# Side-chain edits in a minibinder against a GNAT family acetyltransferase

The target, a GNAT family N-acetyltransferase from Ferrovibrio: MDAGGLYGGAGLRLRRLHAGAEGLGTLKDPVRIRAALPEDVAAVSTLLIETWHDTYDALLGSDKVDEITQLWHAPAVLLQQLKQPRISFLVAETAGQIVGHAFASAWNLPALEIARLYVRPDRQRQGIGNRFLDALIALYPRADKLSLSVEKFNFRAVAFYLHHGFVIHDEAVEDGAAILFLEKTLPQREP

The starting binder, a three-helix design of 63 residues: FFSERRANFLDFYKQNDGDEEATIDSLIELFKLAKGPENLDEAKVRAELEKMYPRFLKSLKYF

This is the structural model for those sequences.
């Protein structure tokens, strides 16, 4: 599982704009979690490329990250994922801009597998990652747990998931990297 | 990254009734659509998918 919504490092605050009140709107505008539309796919691709470089350049190198994202996060691949049965393909939107994305698979219910959860680096630590988790839990009332994998080296994502009640239940080596398997048990809920 | 690749794999795996070659072929065709066939190192990608196939299956409840 790729990293959670905790990007941008500890203490990093991106103040990209000092101009205009319109730039400040992104800090106060409500964030809406919703199902993606086909027209969101290009923005999701761009978001994934940006967040992957922020997360994985130090681990894999920028050239390798480019190779992966240009294949696995290409718009055609994302569009196919959006159309799959038994999945949730969500975006976080504010002021017409996509600032986060989550992709979950229900093929293994009652375990809901989180396949992606990313928040734009300048929007991290604003609760958006938790908003995705809450939305997924609400969408799958019969799920009894959330599950995912994350690279052990991705300390920010690991910290995010542990903070939100996930526990490490297994570890393996895949492609030369240590991978943690995390899960969070969900309370029984009425259908 | 592992869960993401598995999610894509599982969709094609189910579509192809668990046939390994067909599942991998479906993924290869998707990647050709994404990059263009001339830009895809198909042999390299196929070898990687073949390496990961049993690992993706190992994490499923059923085979």
């Amino acid at each position: 599982m790729d990293a959670g919504g905790l990007y941008g490092g500890a203490g990093l605050r991106l103040r990209r704009l000092h101009a205009g009140a319109e730039g400040l709107g992104t800090l106060k505008d409500p964030v809406r979690i919703r199902a993606a539309l086909p027209e969101d796919v290009a923005a999701v691709s761009t978001l994934l490329i940006e967040t992957w470089h922020d997360t994985y350049d130090a681990l894999l190198g920028s050239d390798k990250v480019d190779e992966i994202t240009q294949l696995w996060h290409a718009p055609a691949v994302l569009l196919q994922q959006l159309k799959q049965p038994r999945i949730s393909f969500l975006v976080a939107e504010t002021a017409g801009q996509i600032v986060g994305h989550a992709f979950a698979s229900a093929w293994n219910l009652p375990a809901l597998e989180i396949a992606r959860l990313y928040v734009r680096p300048d929007r991290q630590r604003q609760g958006i990652g938790n908003r995705f988790l809450d939305a997924l839990i609400a969408l799958y009332p019969r799920a009894d747990k959330l599950s995912l994998s994350v690279e052990k080296f991705n300390f920010r994502a690991v910290a995010f998931y542990l903070h939100h009640g996930f526990v490490i239940h297994d570890e393996a080596v895949e492609d030369g990297a240590a991978i943690l398997f995390l899960e969070k048990t969900l309370p029984q809920r009425e259908p | 990254f592992f869960s993401e690749r598995r999610a894509n794999f599982l969709d094609f795996y189910k579509q192809n009734d668990g046939d390994e070659e067909a599942t991998i072929d479906s993924l290869i065709e998707l990647f050709k659509l994404a990059k263009g066939p001339e830009n895809l190192d198909e042999a390299k990608v196929r070898a990687e998918l073949e390496k990961m196939y049993p690992r993706f299956l190992k994490s499923l409840k059923y085979f």

On the target, the site included a helical stretch bearing Leu71, Trp72, Val77 and several glutamines, strands carrying Glu113, Arg116, Ser149 and Phe181, and a loop with Trp107. The binder's first helix supplied most of the contacts, with the others adding hydrophobic packing and salt bridges.

All structures and changes in binding described here came from computation, not experiment. Each step applied an edit to the best design so far, called the reference.

## Step 1: Phe31→Leu

Phe31, in the binder's second helix, lay against the target's Leu71, Trp72 and Val77. With leucine there, predicted binding was about the same, and the starting design remained the reference.

Leu31 still reached Leu71 and Trp72 but not Val77. The binder shifted, bringing its Leu33 against the target's Gln80 and its Ala34 against Leu71, which may have compensated for the smaller side chain.

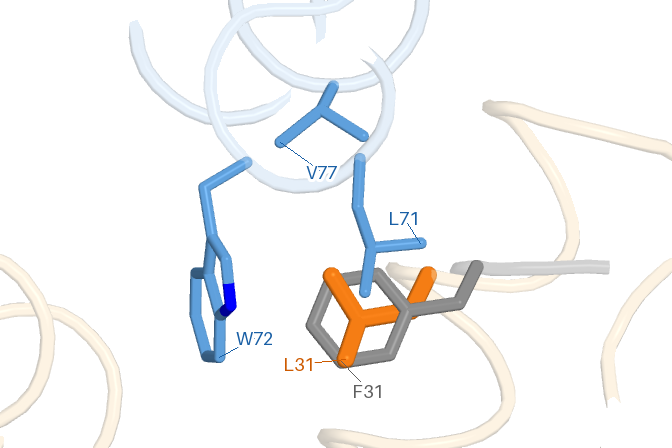
Phe31→Leu beside target Leu71, Trp72 and Val77, with the old side chain gray, the new one orange and the target's residues blue. Throughout, dashed lines are the polar contacts of just the one model drawn; the text counts only contacts that most of the models share.

## Step 2: Leu10→Phe

In the first helix, binder Leu10 rested on the target's Trp107. The phenylalanine variant finished level in the prediction and was not kept.

The new ring did not take over the tryptophan contact and only grazed the target's Asn108. Fresh packing by binder Tyr62 against target His169, Asp170 and Phe181 may have offset the loss.

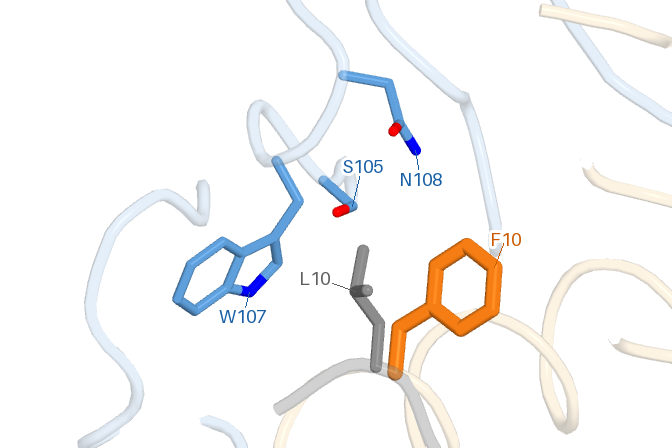
Leu10→Phe with target Ser105, Trp107 and Asn108.

## Step 3: Ser3→Asn

Ser3, near the start of the binder's first helix, hydrogen-bonded to the target's Glu113 and Ser149. Asparagine made no clear difference to predicted binding, so serine stayed.

Asn3 bonded to Ser149 and the backbone of Ile114, and packed against Ala115 and Leu148, while giving up Glu113. One set of polar interactions with the target's strands had apparently been traded for another of similar value.

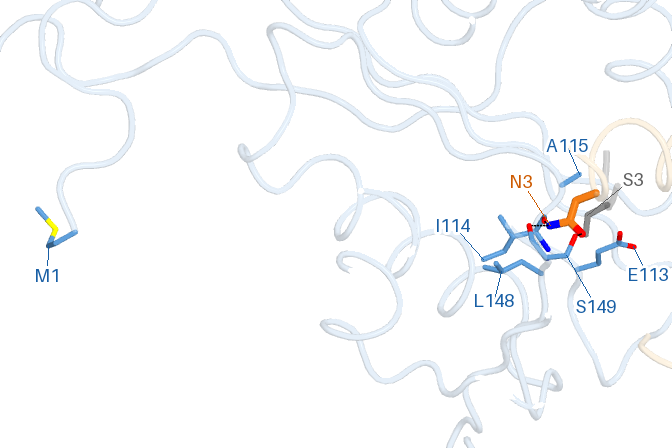
Ser3→Asn among target Glu113, Ile114, Ala115, Leu148 and Ser149.

## Step 4: Phe9→Trp

Phe9, in the binder's first helix, had no lasting contact with the target. Tryptophan came out ahead in the prediction, and this design became the reference.

Trp9 packed against the target's Trp72, suggesting that the larger indole ring spanned a gap that phenylalanine could not. Binder Phe1 also moved from the target's Ile68 and Trp72 to Tyr56 and Glu151, so that rearrangement may have contributed.

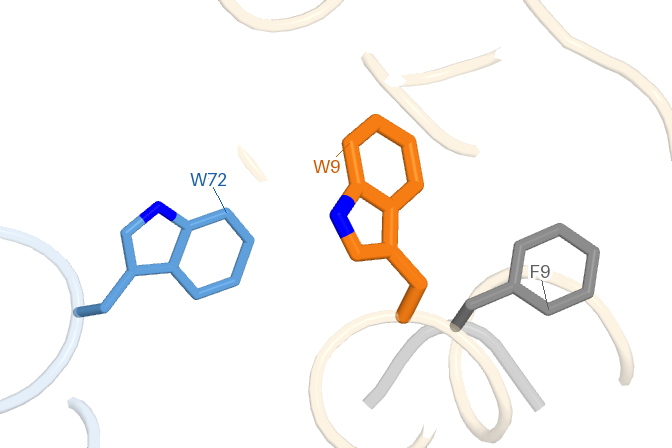
Phe9→Trp next to target Trp72.

## Step 5: Tyr62→Asp

Near the end of the third helix, binder Tyr62 leaned on the target's Phe181. The aspartate variant scored about even with the reference and was set aside.

Asp62 found no steady partner, and binder Phe1 returned to the target's Ile68 and Trp72. The aromatic contact with Phe181 thus seemed dispensable, at least in this variant.

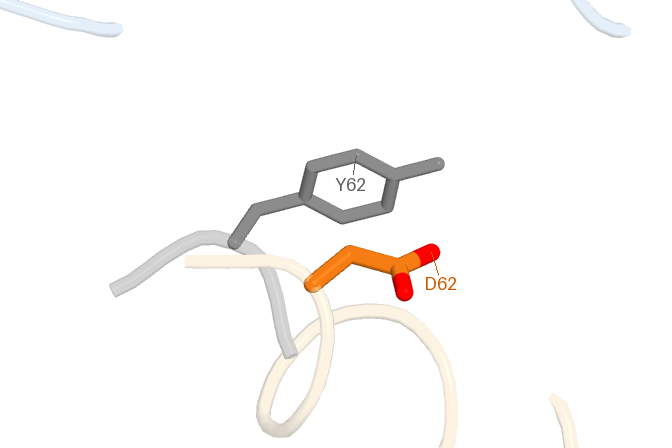
Tyr62→Asp, with the old binder laid onto the new pose and no target residue near enough to be drawn.

## Step 6: Lys58→Glu

Lys58, in the binder's third helix, formed a salt bridge with the target's Glu174. Predicted binding was weaker with glutamate, and lysine was retained.

Glu58 made no persistent contact. Reversing the charge probably replaced attraction with repulsion near the acidic Glu174. Binder Arg55 picked up a salt bridge to that residue, but evidently could not make up the difference.

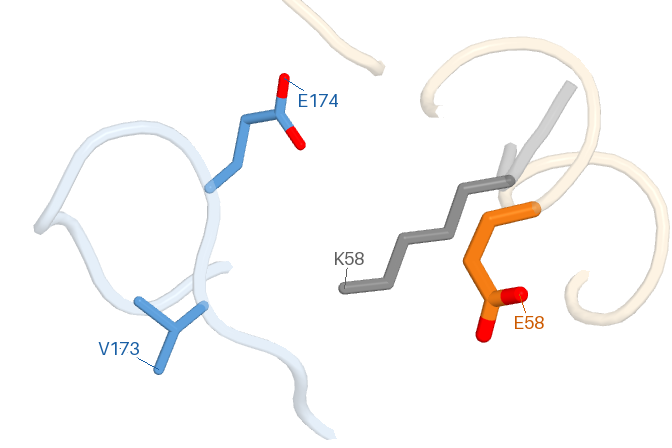
Lys58→Glu near target Val173 and Glu174.

## Step 7: Asn8→Ala

From the first helix, binder Asn8 touched the target's Trp72 and hydrogen-bonded to Gln81. Alanine scored below the reference and was dropped.

Ala8 preserved the Trp72 contact, but a methyl group cannot form the hydrogen bond. Although alanine generally suits helices, the amide's pairing with Gln81 appeared to be worth more here.

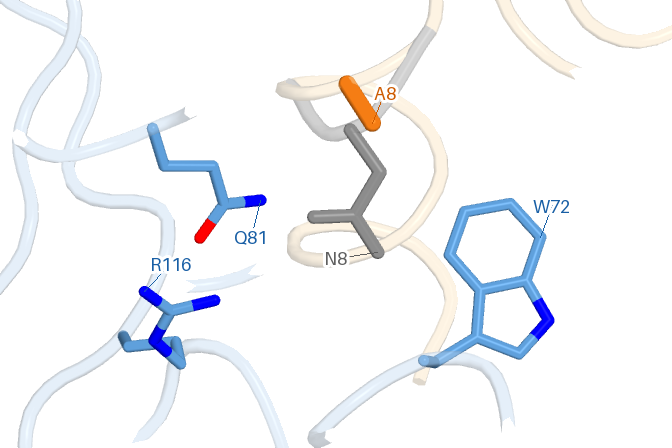
Asn8→Ala with target Trp72, Gln81 and Arg116.

## Step 8: Asp11→Thr

Asp11, also in the binder's first helix, sat against the target's Gln84. Threonine left predicted binding essentially unchanged and was not carried forward.

Thr11 both hydrogen-bonded to and packed against the target's Gln84 and Trp107, as its hydroxyl and methyl groups allow. Binder Phe12 meanwhile lost target Gln80, and Phe2 lost Ile179, so the gains and losses may have cancelled.

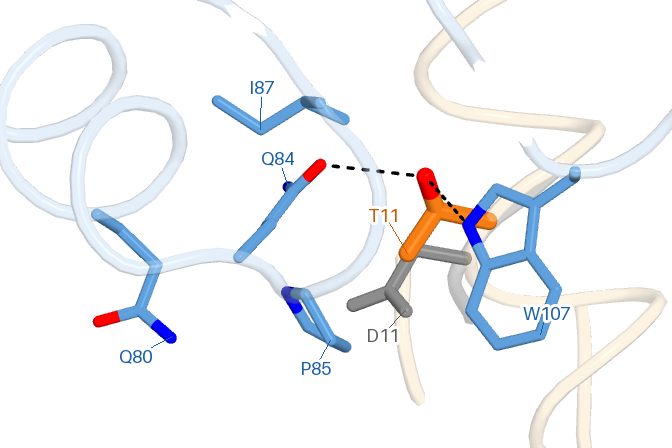
Asp11→Thr amid target Gln80, Gln84, Pro85, Ile87 and Trp107.

## Step 9: Leu30→Thr

Binder Leu30 extended from the second helix onto the target's Val77 and Gln80. The threonine variant came out behind in the prediction, leaving the reference in place.

Thr30 touched the same residues, so the contacts alone did not explain the decline. A shorter, more polar side chain may have covered Val77 less well, and threonine's branching close to the backbone is less favorable in a helix.

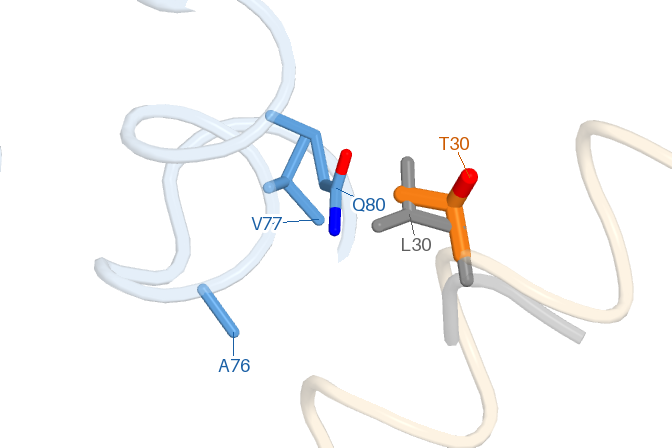
Leu30→Thr facing target Ala76, Val77 and Gln80.

## Step 10: Ser3→Gly

In the current reference, binder Ser3 hydrogen-bonded to the target's Ser149 through both its side chain and its backbone. Glycine gave weaker predicted binding and was discarded.

Only the backbone bond survived, and binder Lys58 also lost its salt bridge to target Glu174. Since asparagine had been tolerated, the position seemed to benefit from a polar side chain able to reach the strand. Glycine's flexibility may also have loosened the helix.

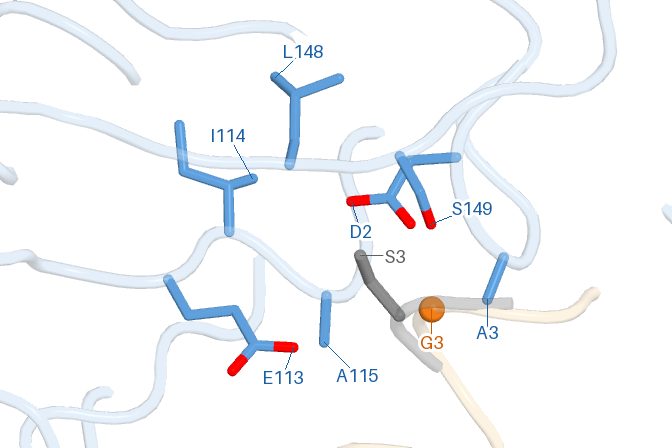
Ser3→Gly with target Glu113, Ile114, Ala115, Leu148 and Ser149.

## Step 11: Tyr62→Leu

Binder Tyr62, still packed on the target's Phe181, was next changed to leucine. This design scored below the reference, so tyrosine remained.

Leu62 had no steady target contact, and binder Phe1 let go of the target's Tyr56 and Glu151. Aspartate had incurred the same losses without a penalty, so they could not alone account for the result. One possibility is that Phe1 had found replacement packing in the aspartate variant but found none here.

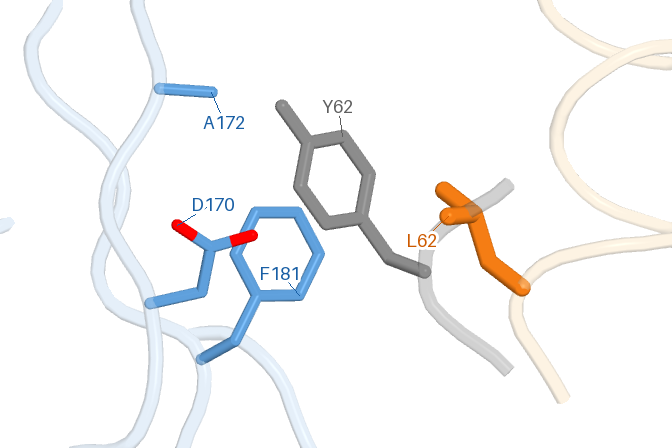
Tyr62→Leu near target Asp170, Ala172 and Phe181.

## Step 12: Leu27→Phe

Leu27, in the binder's second helix, touched the target's Trp72. With phenylalanine, predicted binding was stronger, and the variant became the new reference, carrying Trp9 with it.

Phe27 met the same tryptophan, probably covering it more fully with a broad aromatic face. The binder's first helix also gained contacts that may have helped: Arg6 hydrogen-bonded to the target's Asn108, Ala7 packed on Phe103, and Asp11 bonded to Gln80.

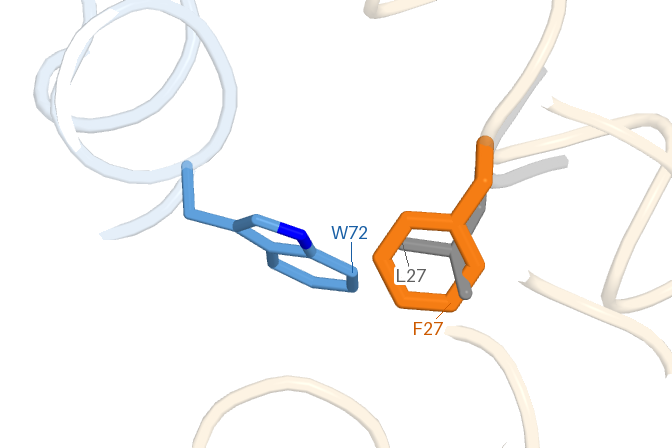
Leu27→Phe against target Trp72.

## Step 13: Leu49→Phe

From the third helix, binder Leu49 also packed on the target's Trp72. Phenylalanine came out behind in the prediction and was not adopted.

Phe49 kept that contact, but binder Phe1, Arg6 and Ala7 parted from the target's Tyr56, Asn108 and Phe103, respectively. With Trp9 and Phe27 already around Trp72, another ring may have crowded the pocket and disturbed the first helix.

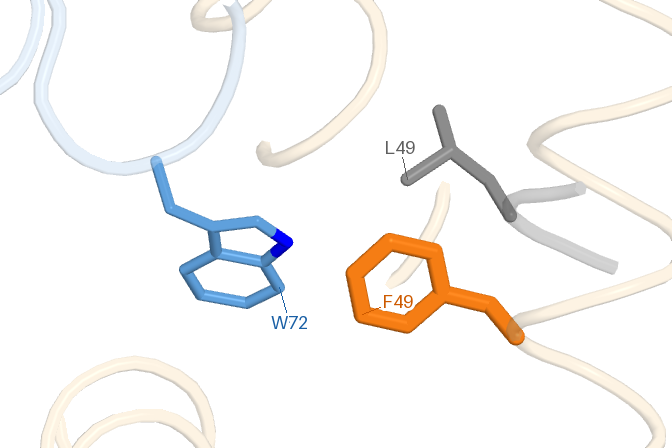
Leu49→Phe beside target Trp72.

## Step 14: Phe12→Tyr

Phe12, in the binder's first helix, lay on the target's Gln80. Adding a hydroxyl to make tyrosine weakened predicted binding, and the reference stood.

Tyr12 left Gln80 and merely brushed Gln84, while the binder again lost contacts with the target's Tyr56, Asn108 and Phe103. The hydroxyl, which found no hydrogen-bond partner on the target, may have pushed the ring out of its seat.

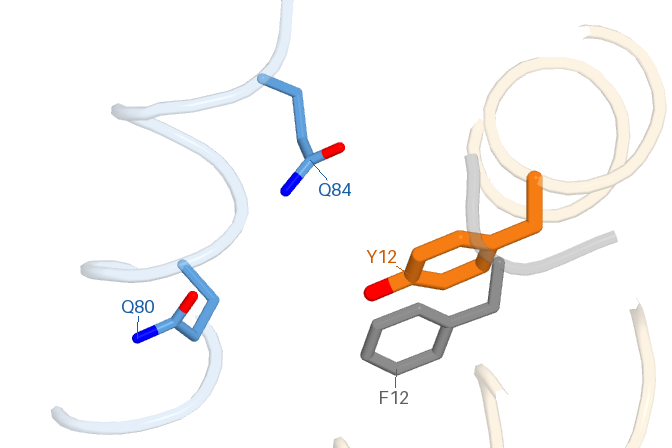
Phe12→Tyr with target Gln80 and Gln84.

## Step 15: Phe63→Leu

The binder's C-terminal residue, Phe63, rested against the target's Glu113. The prediction placed leucine on a par with it, so phenylalanine stayed.

Leu63 settled against the target's Asn108 instead, and binder Arg6 lost its hydrogen bond to that residue. A chain end is usually free to move, which may explain why either hydrophobic side chain could be accommodated.

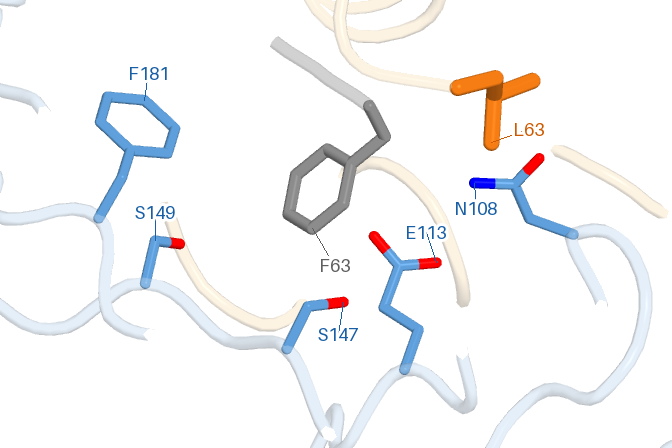
Phe63→Leu among target Asn108, Glu113, Ser147, Ser149 and Phe181.

## Step 16: Asp11→Ser

Binder Asp11 now hydrogen-bonded to the target's Gln80 as well as packing on Gln84. Serine scored below the reference and was not kept.

Ser11 bonded to Gln84 but lost both the packing and the Gln80 bond, and the binder's contacts with target Tyr56, Asn108 and Phe103 lapsed. Threonine had been tolerated in an earlier reference, so a negative charge did not appear essential. Serine may simply have been too small to pack as well as bond.

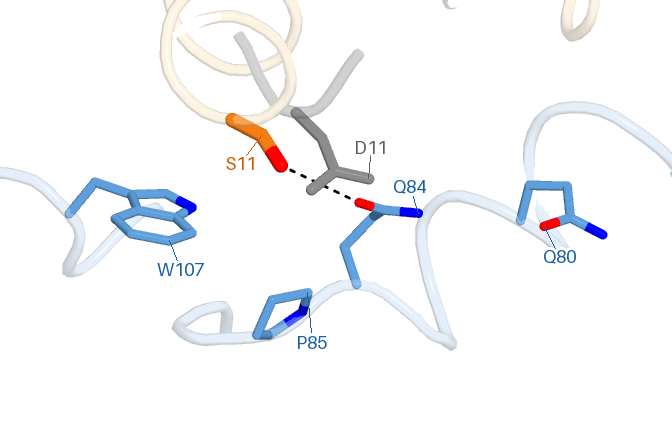
Asp11→Ser with target Gln80, Gln84, Pro85 and Trp107.

## The resulting design

The best design combined Phe9→Trp and Leu27→Phe: FFSERRANWLDFYKQNDGDEEATIDSFIELFKLAKGPENLDEAKVRAELEKMYPRFLKSLKYF

It scored far above the starting binder in the prediction, and its interface was modelled with confidence.

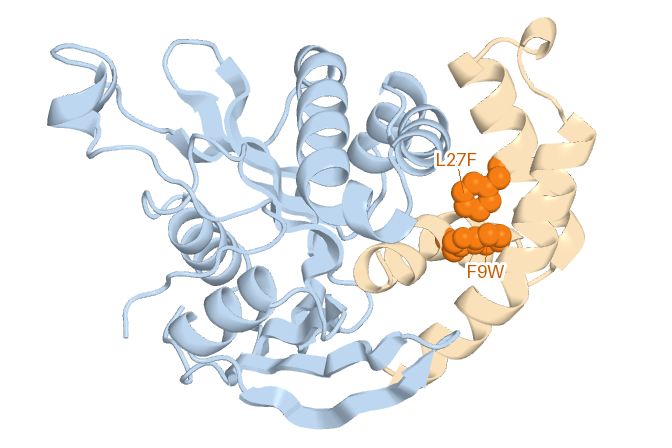
The final complex, with the target pale blue, the binder pale orange and the side chains that differ from the start shown as orange spheres.

## What this target wants from a binder

Above all, the predictions favored close hydrophobic packing around the target's Trp72. Tryptophan at binder position 9 and phenylalanine at 27 each improved on a smaller residue, joining Phe31, Leu49 and Met52 around that ring. Extra bulk was not favored everywhere: leucine did better than phenylalanine at 49 and about as well at 31. Nearby, the target's Val77 and Gln80 were best served by leucine at binder position 30, and Gln80 by phenylalanine at 12.

Around this core, the predictions favored matched polar groups on the binder: asparagine at 8 for the target's Gln81, aspartate or threonine at 11 for Gln84, serine or asparagine at 3 near Ser149, and lysine at 58 for Glu174. Salt bridges from binder Glu4 to target Arg116 and from Arg6 to Glu113 also persisted, though neither was tested by an edit. Binder positions 10 and 63 tolerated either leucine or phenylalanine, while position 62 accepted aspartate but not leucine.

The predictions argued against trimming the binder's polar side chains at 3, 8 and 11, introducing hydroxyls at 12 or 30, placing a negative charge opposite the target's Glu174, or adding a ring at 49 once Trp72 was already well covered.